# An Antibody Against an AAA-ATPase-like Domain

Our target is an AAA-ATPase-like domain-containing protein from Bacillota. The site is a helical surface and an adjoining loop, where leucines lie among charged and polar side chains.

Here is the target: MSRRLPAHGVLAEFFDVTKDSRDIFKDTAIMQTEYARDINSYPTIFLSFADAKGDKDNIVMQMKLQLLKEYKKNEQVLEHIDRFEKPGFDLVMDGMSHLQDGSLQAVVNAISFLMTKCHQYYGKRVMLFIDE

And here is our starting antibody Fv: VH: QVQLVQSGAEVKKPGASVKVSCKASGYTFTYFLMHWVRQAPGQGLEWMGRIKPSDGDTKYAPRLQDRVTMTRDTSTSTVYMELSSLRSEDTAVYYCARSAHVGIAYWGQGTTVTVSS VL: DVVMTQSPLSLPVTLGQPASISCKSSQSDENGYLELVLNWFQQRPGQSPRRLIYWASNRDSGVPDRFSGSGSGTDFTLKISRVEAEDVGVYYCMQSLQLPNTFGQGTRLEIK

Here is the predicted structure of the unmutated complex.
């Protein structure tokens, strides 16, 4: 087993319940560990500050784009939004679509909403990966 | 159901201004961006800008930013687009369009603006 | 400004045959963000535009399943599996990743 751990993005993909990545990982060191059974078994959210350079507005834009990618990845979870949740969902989606407004609150709201829906859908707590 | 109803056709002379309205209904007006897109006869679509109804924040296409002003009236759920210093090249159909999840989804019926001497 | 280049610009098609429209972005997209803001629109003669596809591949409500979108990076495709008479019109891609938002030039679909 390699002492060098994979980047948070690679770990997020390993656990990600929305993927089927067994062929990608089959010859990797993690498949020789007890964690092999957890492949593709958890809802995940991956966020990275590594790509975000410049002022606050650019950092927030990159986080919103990453979250839009996470929302598309989990679209099956989002098909089960009831009428009482719909206004909140619409507000969250619109907040993320405002890419240049610098709203960190829109980012926090989007993370919280997705974590809640994924937890309800899969019955498992969400793995949140943050890469600096 | 979402509806966007625009003001009627306008005929203007070069150098004048035009103000087109777009009345929204069927949703919470302040929750979604409103875009303006125009289309000259026989031509493609040109994005003009957008307004955030909750606070009035605007972003304009650089080509138009010196001549375009977008405003809203939250009490009537109406957005306005004003284009000044009109030229014959501004002859077009002007659309308001509401955002959806990402991008533009709901379009008004369009307003024909004709600029002729 | 990001240029969205469509091809072909004119597309005569026999009824019942497939049609394919390409849309390319002038700006590189190494992080895969463009597909998250890539929309396709249909404009029938004399009508307002109608969104067909969002997120590059997701059909909007009420859009027939003969329409499909695909692509990633900077290259996107709209396909119609079997063209019908009501499909006549102009088709536009649009990106909203960078301001100003920009449309492709349009592809005019005609029945020959």
């Amino acid at each position: 087993m390699s002492r060098r751990l994979p980047a948070h993005g690679v770990l997020a993909e390993f656990f990600d319940v929305t993927k089927d990545s067994r062929d990608i990982f089959k010859d990797t060191a993690i498949m020789q560990t007890e964690y092999a059974r957890d492949i593709n078994s958890y809802p995940t959210i991956f966020l990275s500050f590594a790509d975000a350079k410049g002022d606050k507005d650019n950092i927030v834009m990159q986080m919103k784009l990453q979250l839009l990618k996470e929302y598309k990845k989990n679209e099956q979870v989002l098909e089960h939004i009831d009428r009482f949740e719909k206004p909140g969902f619409d507000l969250v989606m619109d907040g993320m679509s405002h890419l240049q407004d610098g709203s960190l609150q829109a980012v926090v709201n989007a993370i919280s909403f997705l974590m809640t829906k994924c937890h309800q859908y899969y019955g498992k707590r969400v793995m949140l990966f943050i890469d600096e | 159901q979402v509806q966007l109803v625009q003001s009627g056709a306008e005929v203007k002379k070069p150098g004048a201004s035009v103000k087109v309205s777009c009345k929204a209904s069927g949703y919470t007006f302040t929750y979604f961006l409103m875009h303006w897109v125009r289309q000259a006869p026989g031509q493609g679509l040109e994005w003009m800008g957008r307004i955030k109804p909750s606070d009035g924040d605007t972003k304009y296409a650089p080509r138009l930013q010196d001549r375009v002003t977008m405003t809203r009236d939250t009490s009537t759920s109406t957005v306005y687009m004003e284009l000044s210093s009109l030229r014959s090249e501004d002859t077009a159909v002007y659309y308001c369009a509401r955002s959806a999840h990402v991008g533009i989804a709901y379009w008004g019926q369009g307003t024909t603006v004709t600029v002729s001497s | 400004d990001v240029v969205m280049t469509q091809s072909p610009l004119s597309l005569p098609v026999t009824l019942g045959q497939p049609a394919s429209i390409s849309c390319k972005s002038s700006q590189s997209d190494e992080n895969g963000y463009l597909e998250l803001v890539l929309n396709w629109f249909q404009q029938r003669p004399g009508q307002s535009p109608r969104r067909l596809i969002y997120w590059a591949s997701n059909r909007d409500s009420g859009v027939p399943d003969r329409f499909s979108g695909s692509g990633s990076g900077t290259d996107f495709t709209l396909k119609i599996s079997r063209v019908e008479a009501e499909d006549v019109g102009v088709y536009y891609c649009m990106q909203s990743l960078q301001l100003p938002n920009t449309f492709g030039q349009g592809t005019r679909l005609e029945i020959k």

HC and LC mark the antibody's heavy and light chains, and residues without either label belong to the target. Numbering is sequential along each chain. Every structure and every verdict on binding comes from computation, with nothing measured. Each round mutates the best design so far, the incumbent.

## CDR-L1 and CDR-H3

We begin with LC Y33->K, replacing a tyrosine that hydrogen-bonds to Q62 and rests against L65. Engineered into the incumbent, the mutation loosens predicted binding, so we keep the starting design. The variant cannot be placed reliably on the target, leaving no contacts to interpret.

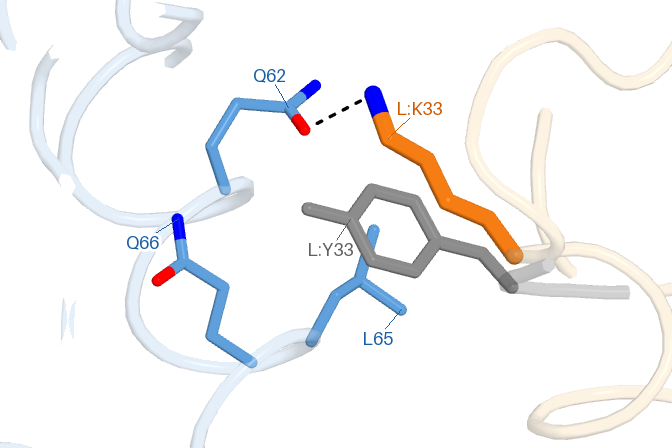
LC Y33->K beside Q62, L65 and Q66, with the old side chain gray, the new one orange and target residues blue. Dashes in these pictures mark polar contacts in a single prediction; the text counts only contacts that most of the models share.

Round two pairs HC S99->N with HC I104->A. The serine hydrogen-bonds to D94, while the isoleucine has no stable contact. Predicted binding improves, and both mutations carry forward. The asparagine bonds to S97 instead, the alanine makes no lasting contact, and HC H101 loses its packing against F89 and M93. The new bond may help, but we cannot divide the credit.

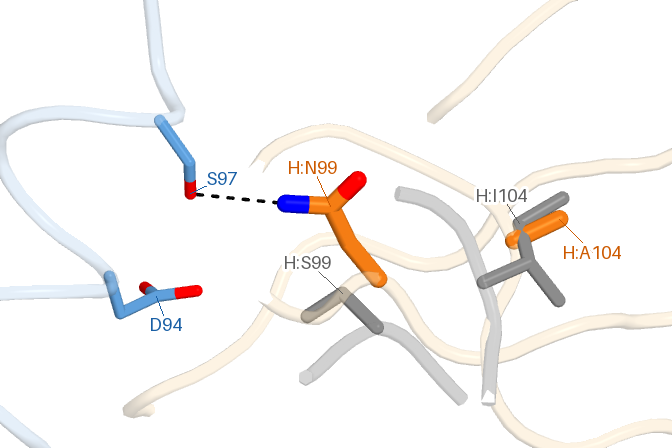
HC S99->N and HC I104->A, with target D94 and S97.

Next comes LC L36->V, where the leucine lies against L68 and K69. The computed affinity exceeds the incumbent's, so valine stays. It keeps both contacts, and LC W55 gains packing against L68 and Y71. Perhaps the shorter side chain lets the tryptophan settle onto the helix.

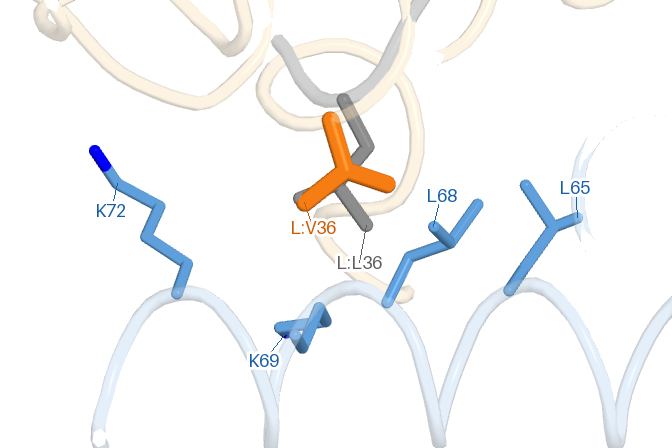
LC L36->V among target L65, L68, K69 and K72.

## CDR-H1 and CDR-L3

Round four tries HC Y31->D, at a tyrosine that leans on L91. If we introduce it, the predicted verdict is severe impairment, and the incumbent stands. No trustworthy pose emerges, so we can only suspect that a carboxylate is a poor substitute for a ring beside leucine.

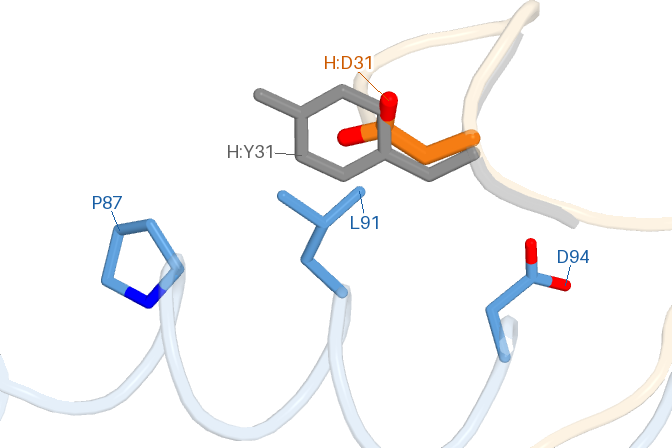
HC Y31->D laid onto the earlier design's pose, with target P87, L91 and D94.

Now take LC L99->N, whose leucine touches Q100. The affinity forecast reads: no real departure from the incumbent, which we keep. The asparagine finds no steady partner, but HC K59 bonds to Q100 and LC E35 meets K72, possibly offsetting the loss.

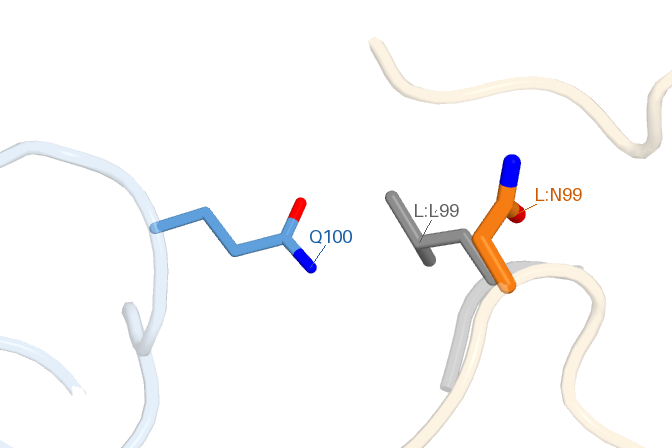
LC L99->N beside target Q100.

## Around target L68, K72 and E75

Round six combines HC V102->L and LC N58->Y. The valine contacts L68 and S97, with a backbone hydrogen bond to S97, and the asparagine bonds to K72 and E75. With this pair, the antibody is predicted to hold the target far less firmly, so neither stays.

The leucine keeps the packing without the backbone bond. The tyrosine lies against K72 and E75 and bonds to the K72 backbone, while K72 trades its bond with LC S57 for a salt bridge to LC E35. Added bulk at either position could be responsible.

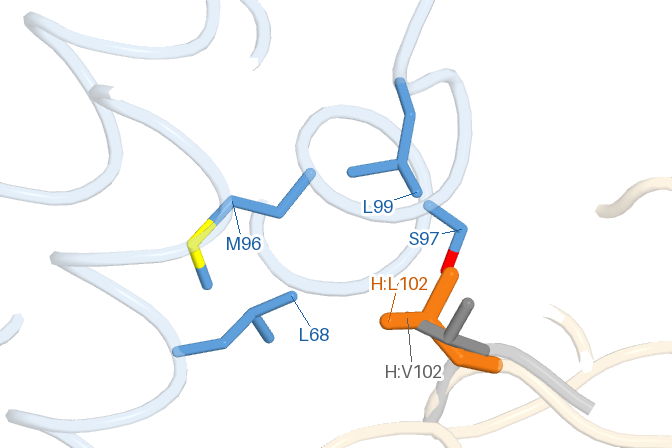
HC V102->L with target L68, M96, S97 and L99.

LC N58->S replaces that same asparagine, the partner of K72 and E75. Built into the incumbent, it tightens modelled binding and carries forward. Serine keeps only the E75 bond, but LC Y54 now bonds to E75, LC W55 packs against it, and LC E35 forms a salt bridge with K72. A smaller residue may let these neighbours engage, apparently outweighing the lost contacts of HC K52 with D101, LC W55 with L68 and LC S57 with K72.

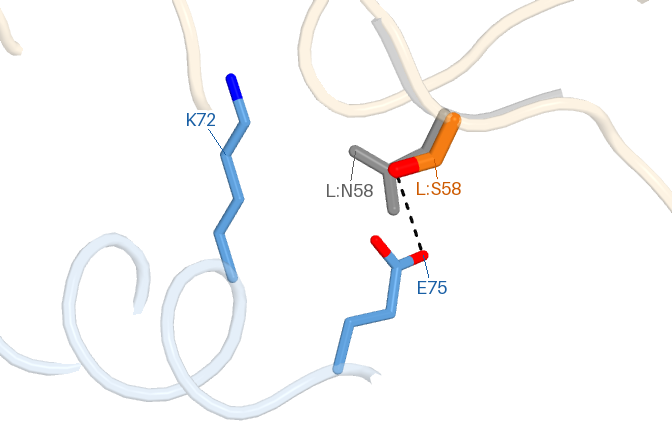
LC N58->S beside target K72 and E75.

Round eight brings HC H101->Y and LC V36->M. The histidine now touches M93, and the valine L68 and K69. Predicted binding worsens, and we keep neither. Both side chains reach further, tyrosine adding F89 and methionine K72. Yet the LC E35 salt bridge, the LC Y54 bond and the packing of HC V102 against L68 disappear. Although some other polar contacts return, extra reach seems to disturb the fit.

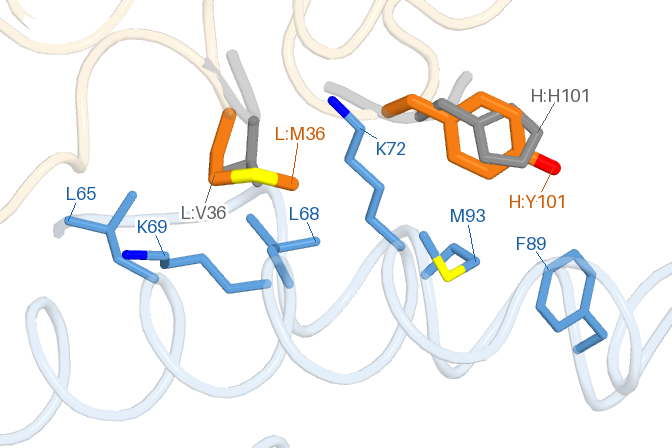
LC V36->M and HC H101->Y, with target L65, L68, K69, K72, F89 and M93.

Then we pair HC N99->D, at the asparagine bonded to S97, with LC V36->L, at the valine against L68 and K69. The expected affinity trails the incumbent's by a wide margin, and both are dropped. Leucine retains the packing, but aspartate only grazes S97. LC Y33 and LC Y54 lose their bonds to Q66 and E75, and LC W55 leaves Y71. This round alone cannot apportion the blame.

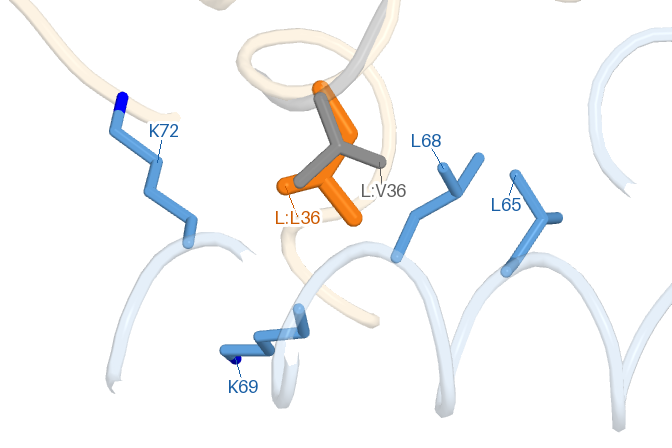
LC V36->L with target L65, L68, K69 and K72.

## The target's loop

Round ten joins HC K52->N and LC L99->H, whose original residues rest on H98 and Q100 respectively. If both go in, the computed verdict is impairment, so the incumbent remains. Asparagine merely brushes H98, and histidine has no stable contact. A weaker hold on the loop is the likely cost.

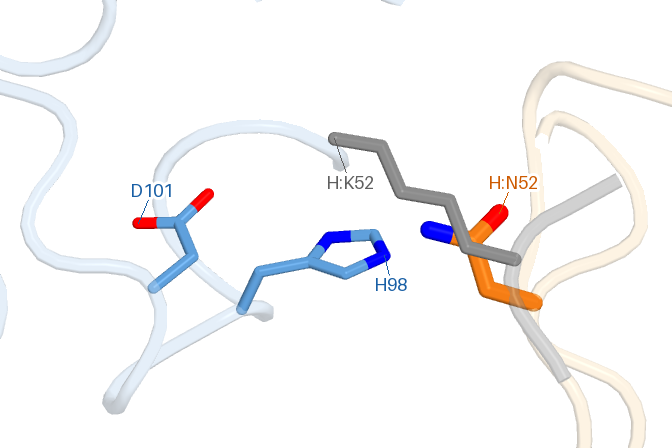
HC K52->N near target H98 and D101.

## CDR-L1 along the helix

Consider LC N31->Y, where the asparagine makes a backbone hydrogen bond to K69. Our affinity prediction: essentially level with the incumbent, so asparagine stays. Tyrosine keeps that bond and adds contact with D51. A backbone interaction plausibly cares little about the side chain.

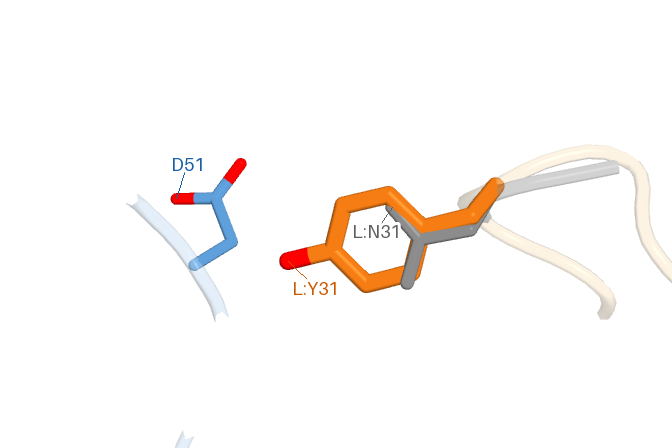
LC N31->Y beside target D51.

Round twelve tests LC V36->L alone, again at the valine against L68 and K69. With leucine, the antibody is expected to grip less firmly, and we keep valine. Local packing persists, but LC Y54 loses E75, and new heavy-chain contacts with D94 and D101 evidently fail to compensate. The decline is milder than in round nine, suggesting that HC N99->D carried its own cost there, perhaps by placing a negative charge near D94.

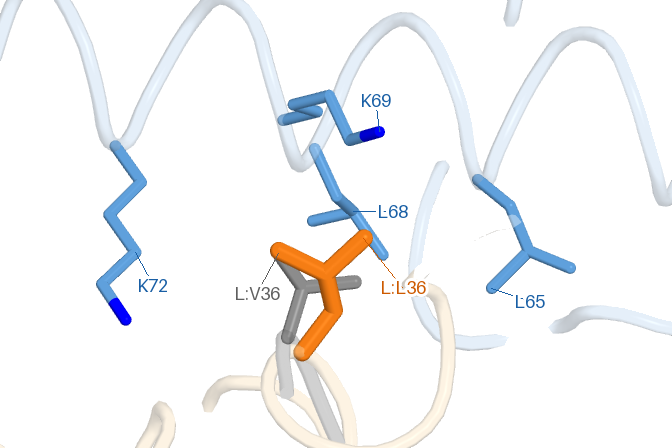
LC V36->L amid target L65, L68, K69 and K72.

We revisit LC Y33->K, now that the tyrosine lies along L65, Q66 and K69 and bonds to Q66. Engineered into this incumbent, it loosens predicted binding and is set aside. Lysine touches the same residues but loses the hydrogen bond and brings its positive charge close to K69. Those costs probably outweigh new bonds from LC S57 to K72 and LC L97 to Q100.

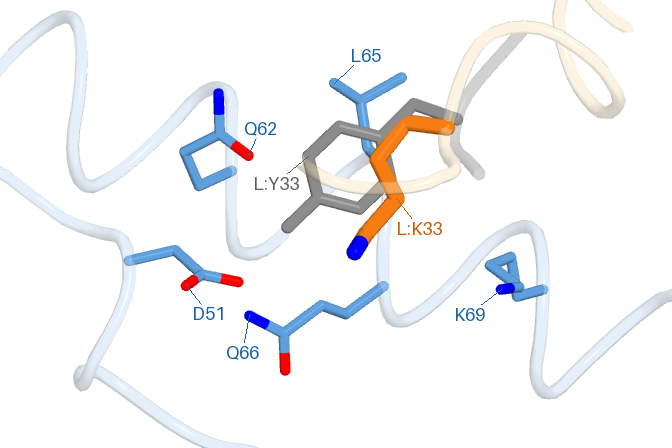
LC Y33->K with target D51, Q62, L65, Q66 and K69.

Next, LC V36->F puts a ring where valine meets L68 and K69. Modelled binding worsens sharply, so valine remains. Phenylalanine also reaches K72, while LC Y33 shifts its bond from Q66 to Q62, LC W55 moves from Y71 to L68, and LC Y54 loses E75. Bulk here appears to displace the neighbours, consistent with the leucine and methionine variants.

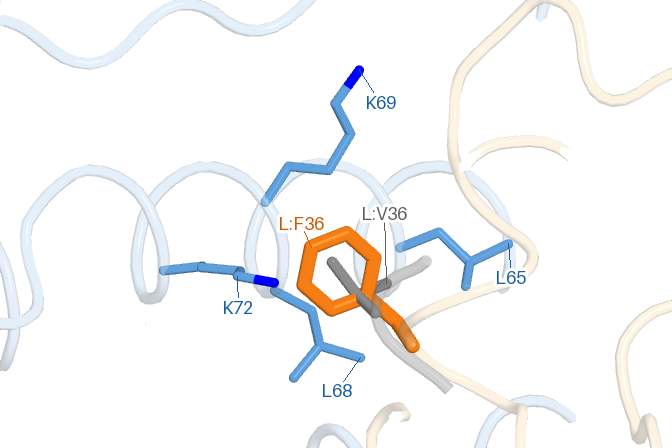
LC V36->F among target L65, L68, K69 and K72.

## Target E75 and the loop around Q100

Round fifteen combines LC Y54->I and LC S96->A. The framework tyrosine bonds to E75, and the serine just skims target L99. The predicted affinity falls short of the incumbent's, and neither is kept. Isoleucine has no steady contact, while alanine still skims target L99. Losing the E75 bond is a plausible cause, though the pair does not isolate it.

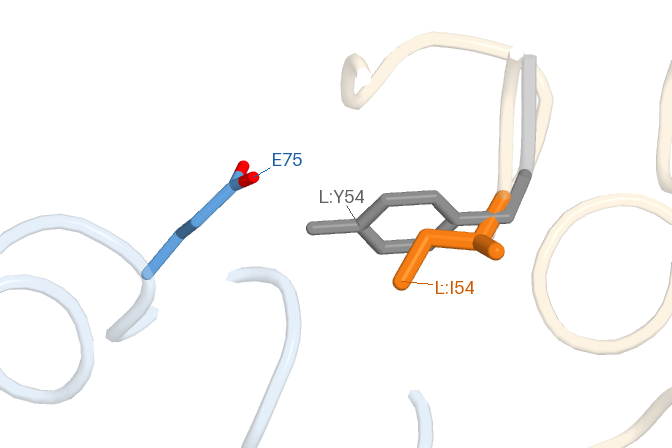
LC Y54->I beside target E75.

HC R50->Q changes an arginine with no lasting target contact. If we introduce it, the computed verdict is no appreciable change, and arginine stays. Glutamine scarcely reaches Q100. HC K52 regains its D101 salt bridge and HC V102 its backbone bond to S97, so the contacts do not explain the level result.

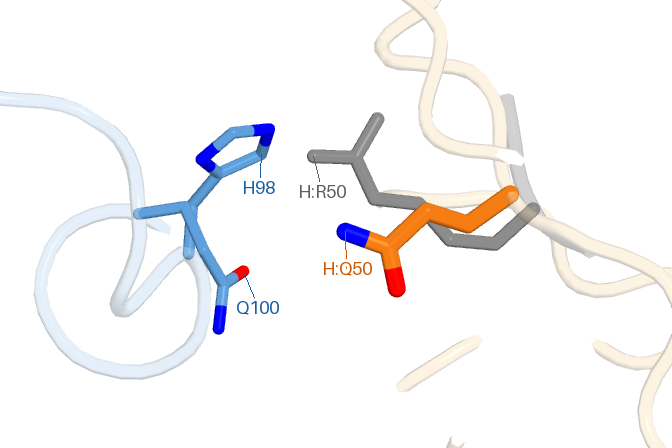
HC R50->Q near target H98 and Q100.

Round seventeen tries LC Y54->E, at the tyrosine bonded to E75. The affinity forecast reads: a decline from the incumbent, which stands. Glutamate finds no stable partner, LC E35 loses its salt bridge and HC V102 leaves S97, despite heavy-chain gains at D94 and D101. Repulsion from E75 may contribute, but neutral isoleucine also accompanied a decline, so the missing tyrosine bond is the simpler inference.

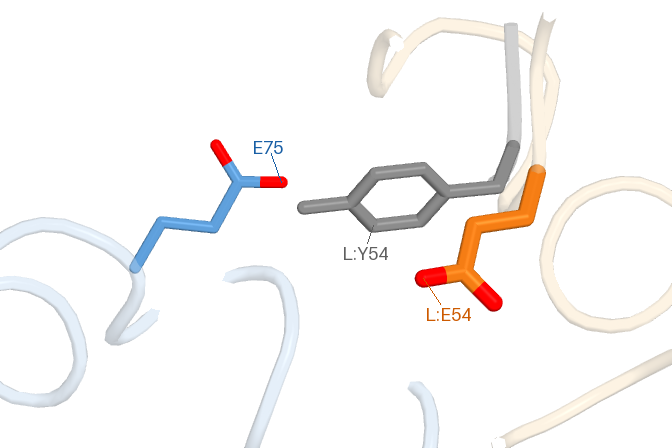
LC Y54->E beside target E75.

## The whole interface

The best design is the one from round seven, carrying HC S99->N, HC I104->A, LC L36->V and LC N58->S. Its predicted binding is far better than that of the starting antibody, with moderate confidence in the modelled interface.

Here is its sequence: VH: QVQLVQSGAEVKKPGASVKVSCKASGYTFTYFLMHWVRQAPGQGLEWMGRIKPSDGDTKYAPRLQDRVTMTRDTSTSTVYMELSSLRSEDTAVYYCARNAHVGAAYWGQGTTVTVSS VL: DVVMTQSPLSLPVTLGQPASISCKSSQSDENGYLEVVLNWFQQRPGQSPRRLIYWASSRDSGVPDRFSGSGSGTDFTLKISRVEAEDVGVYYCMQSLQLPNTFGQGTRLEIK

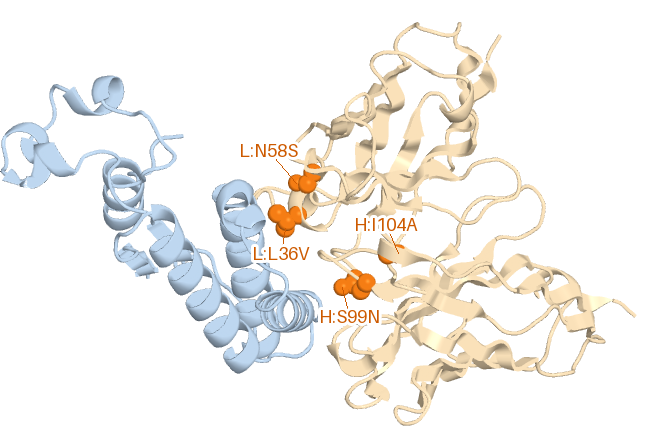
The final complex, with the target pale blue, the antibody pale orange and side chains that differ from the start as orange spheres.

So what does this target want? Along the helix from L65 to E75, the predictions favor tyrosine at LC 33, a compact valine at LC 36, and hydrogen bonds to E75 from tyrosine at LC 54 and a small serine at LC 58. LC W55 and LC E35 complete that patch around K72, though neither was varied.

Across the rest of the site, they favor keeping tyrosine at HC 31 against P87 and L91. Paired mutations give more tentative support to neutral asparagine at HC 99 facing S97, valine at HC 102 against L68, and lysine at HC 52 against H98. LC 31, LC 99 and HC 50 each tolerate a substitution without gain.

The predictions disfavor bulk at LC 36, positive charge at LC 33, and acids at HC 31, LC 54 and probably HC 99. Above all, they favor compact side chains at LC 36 and LC 58, which seem to leave the neighbouring aromatic residues room to meet the target.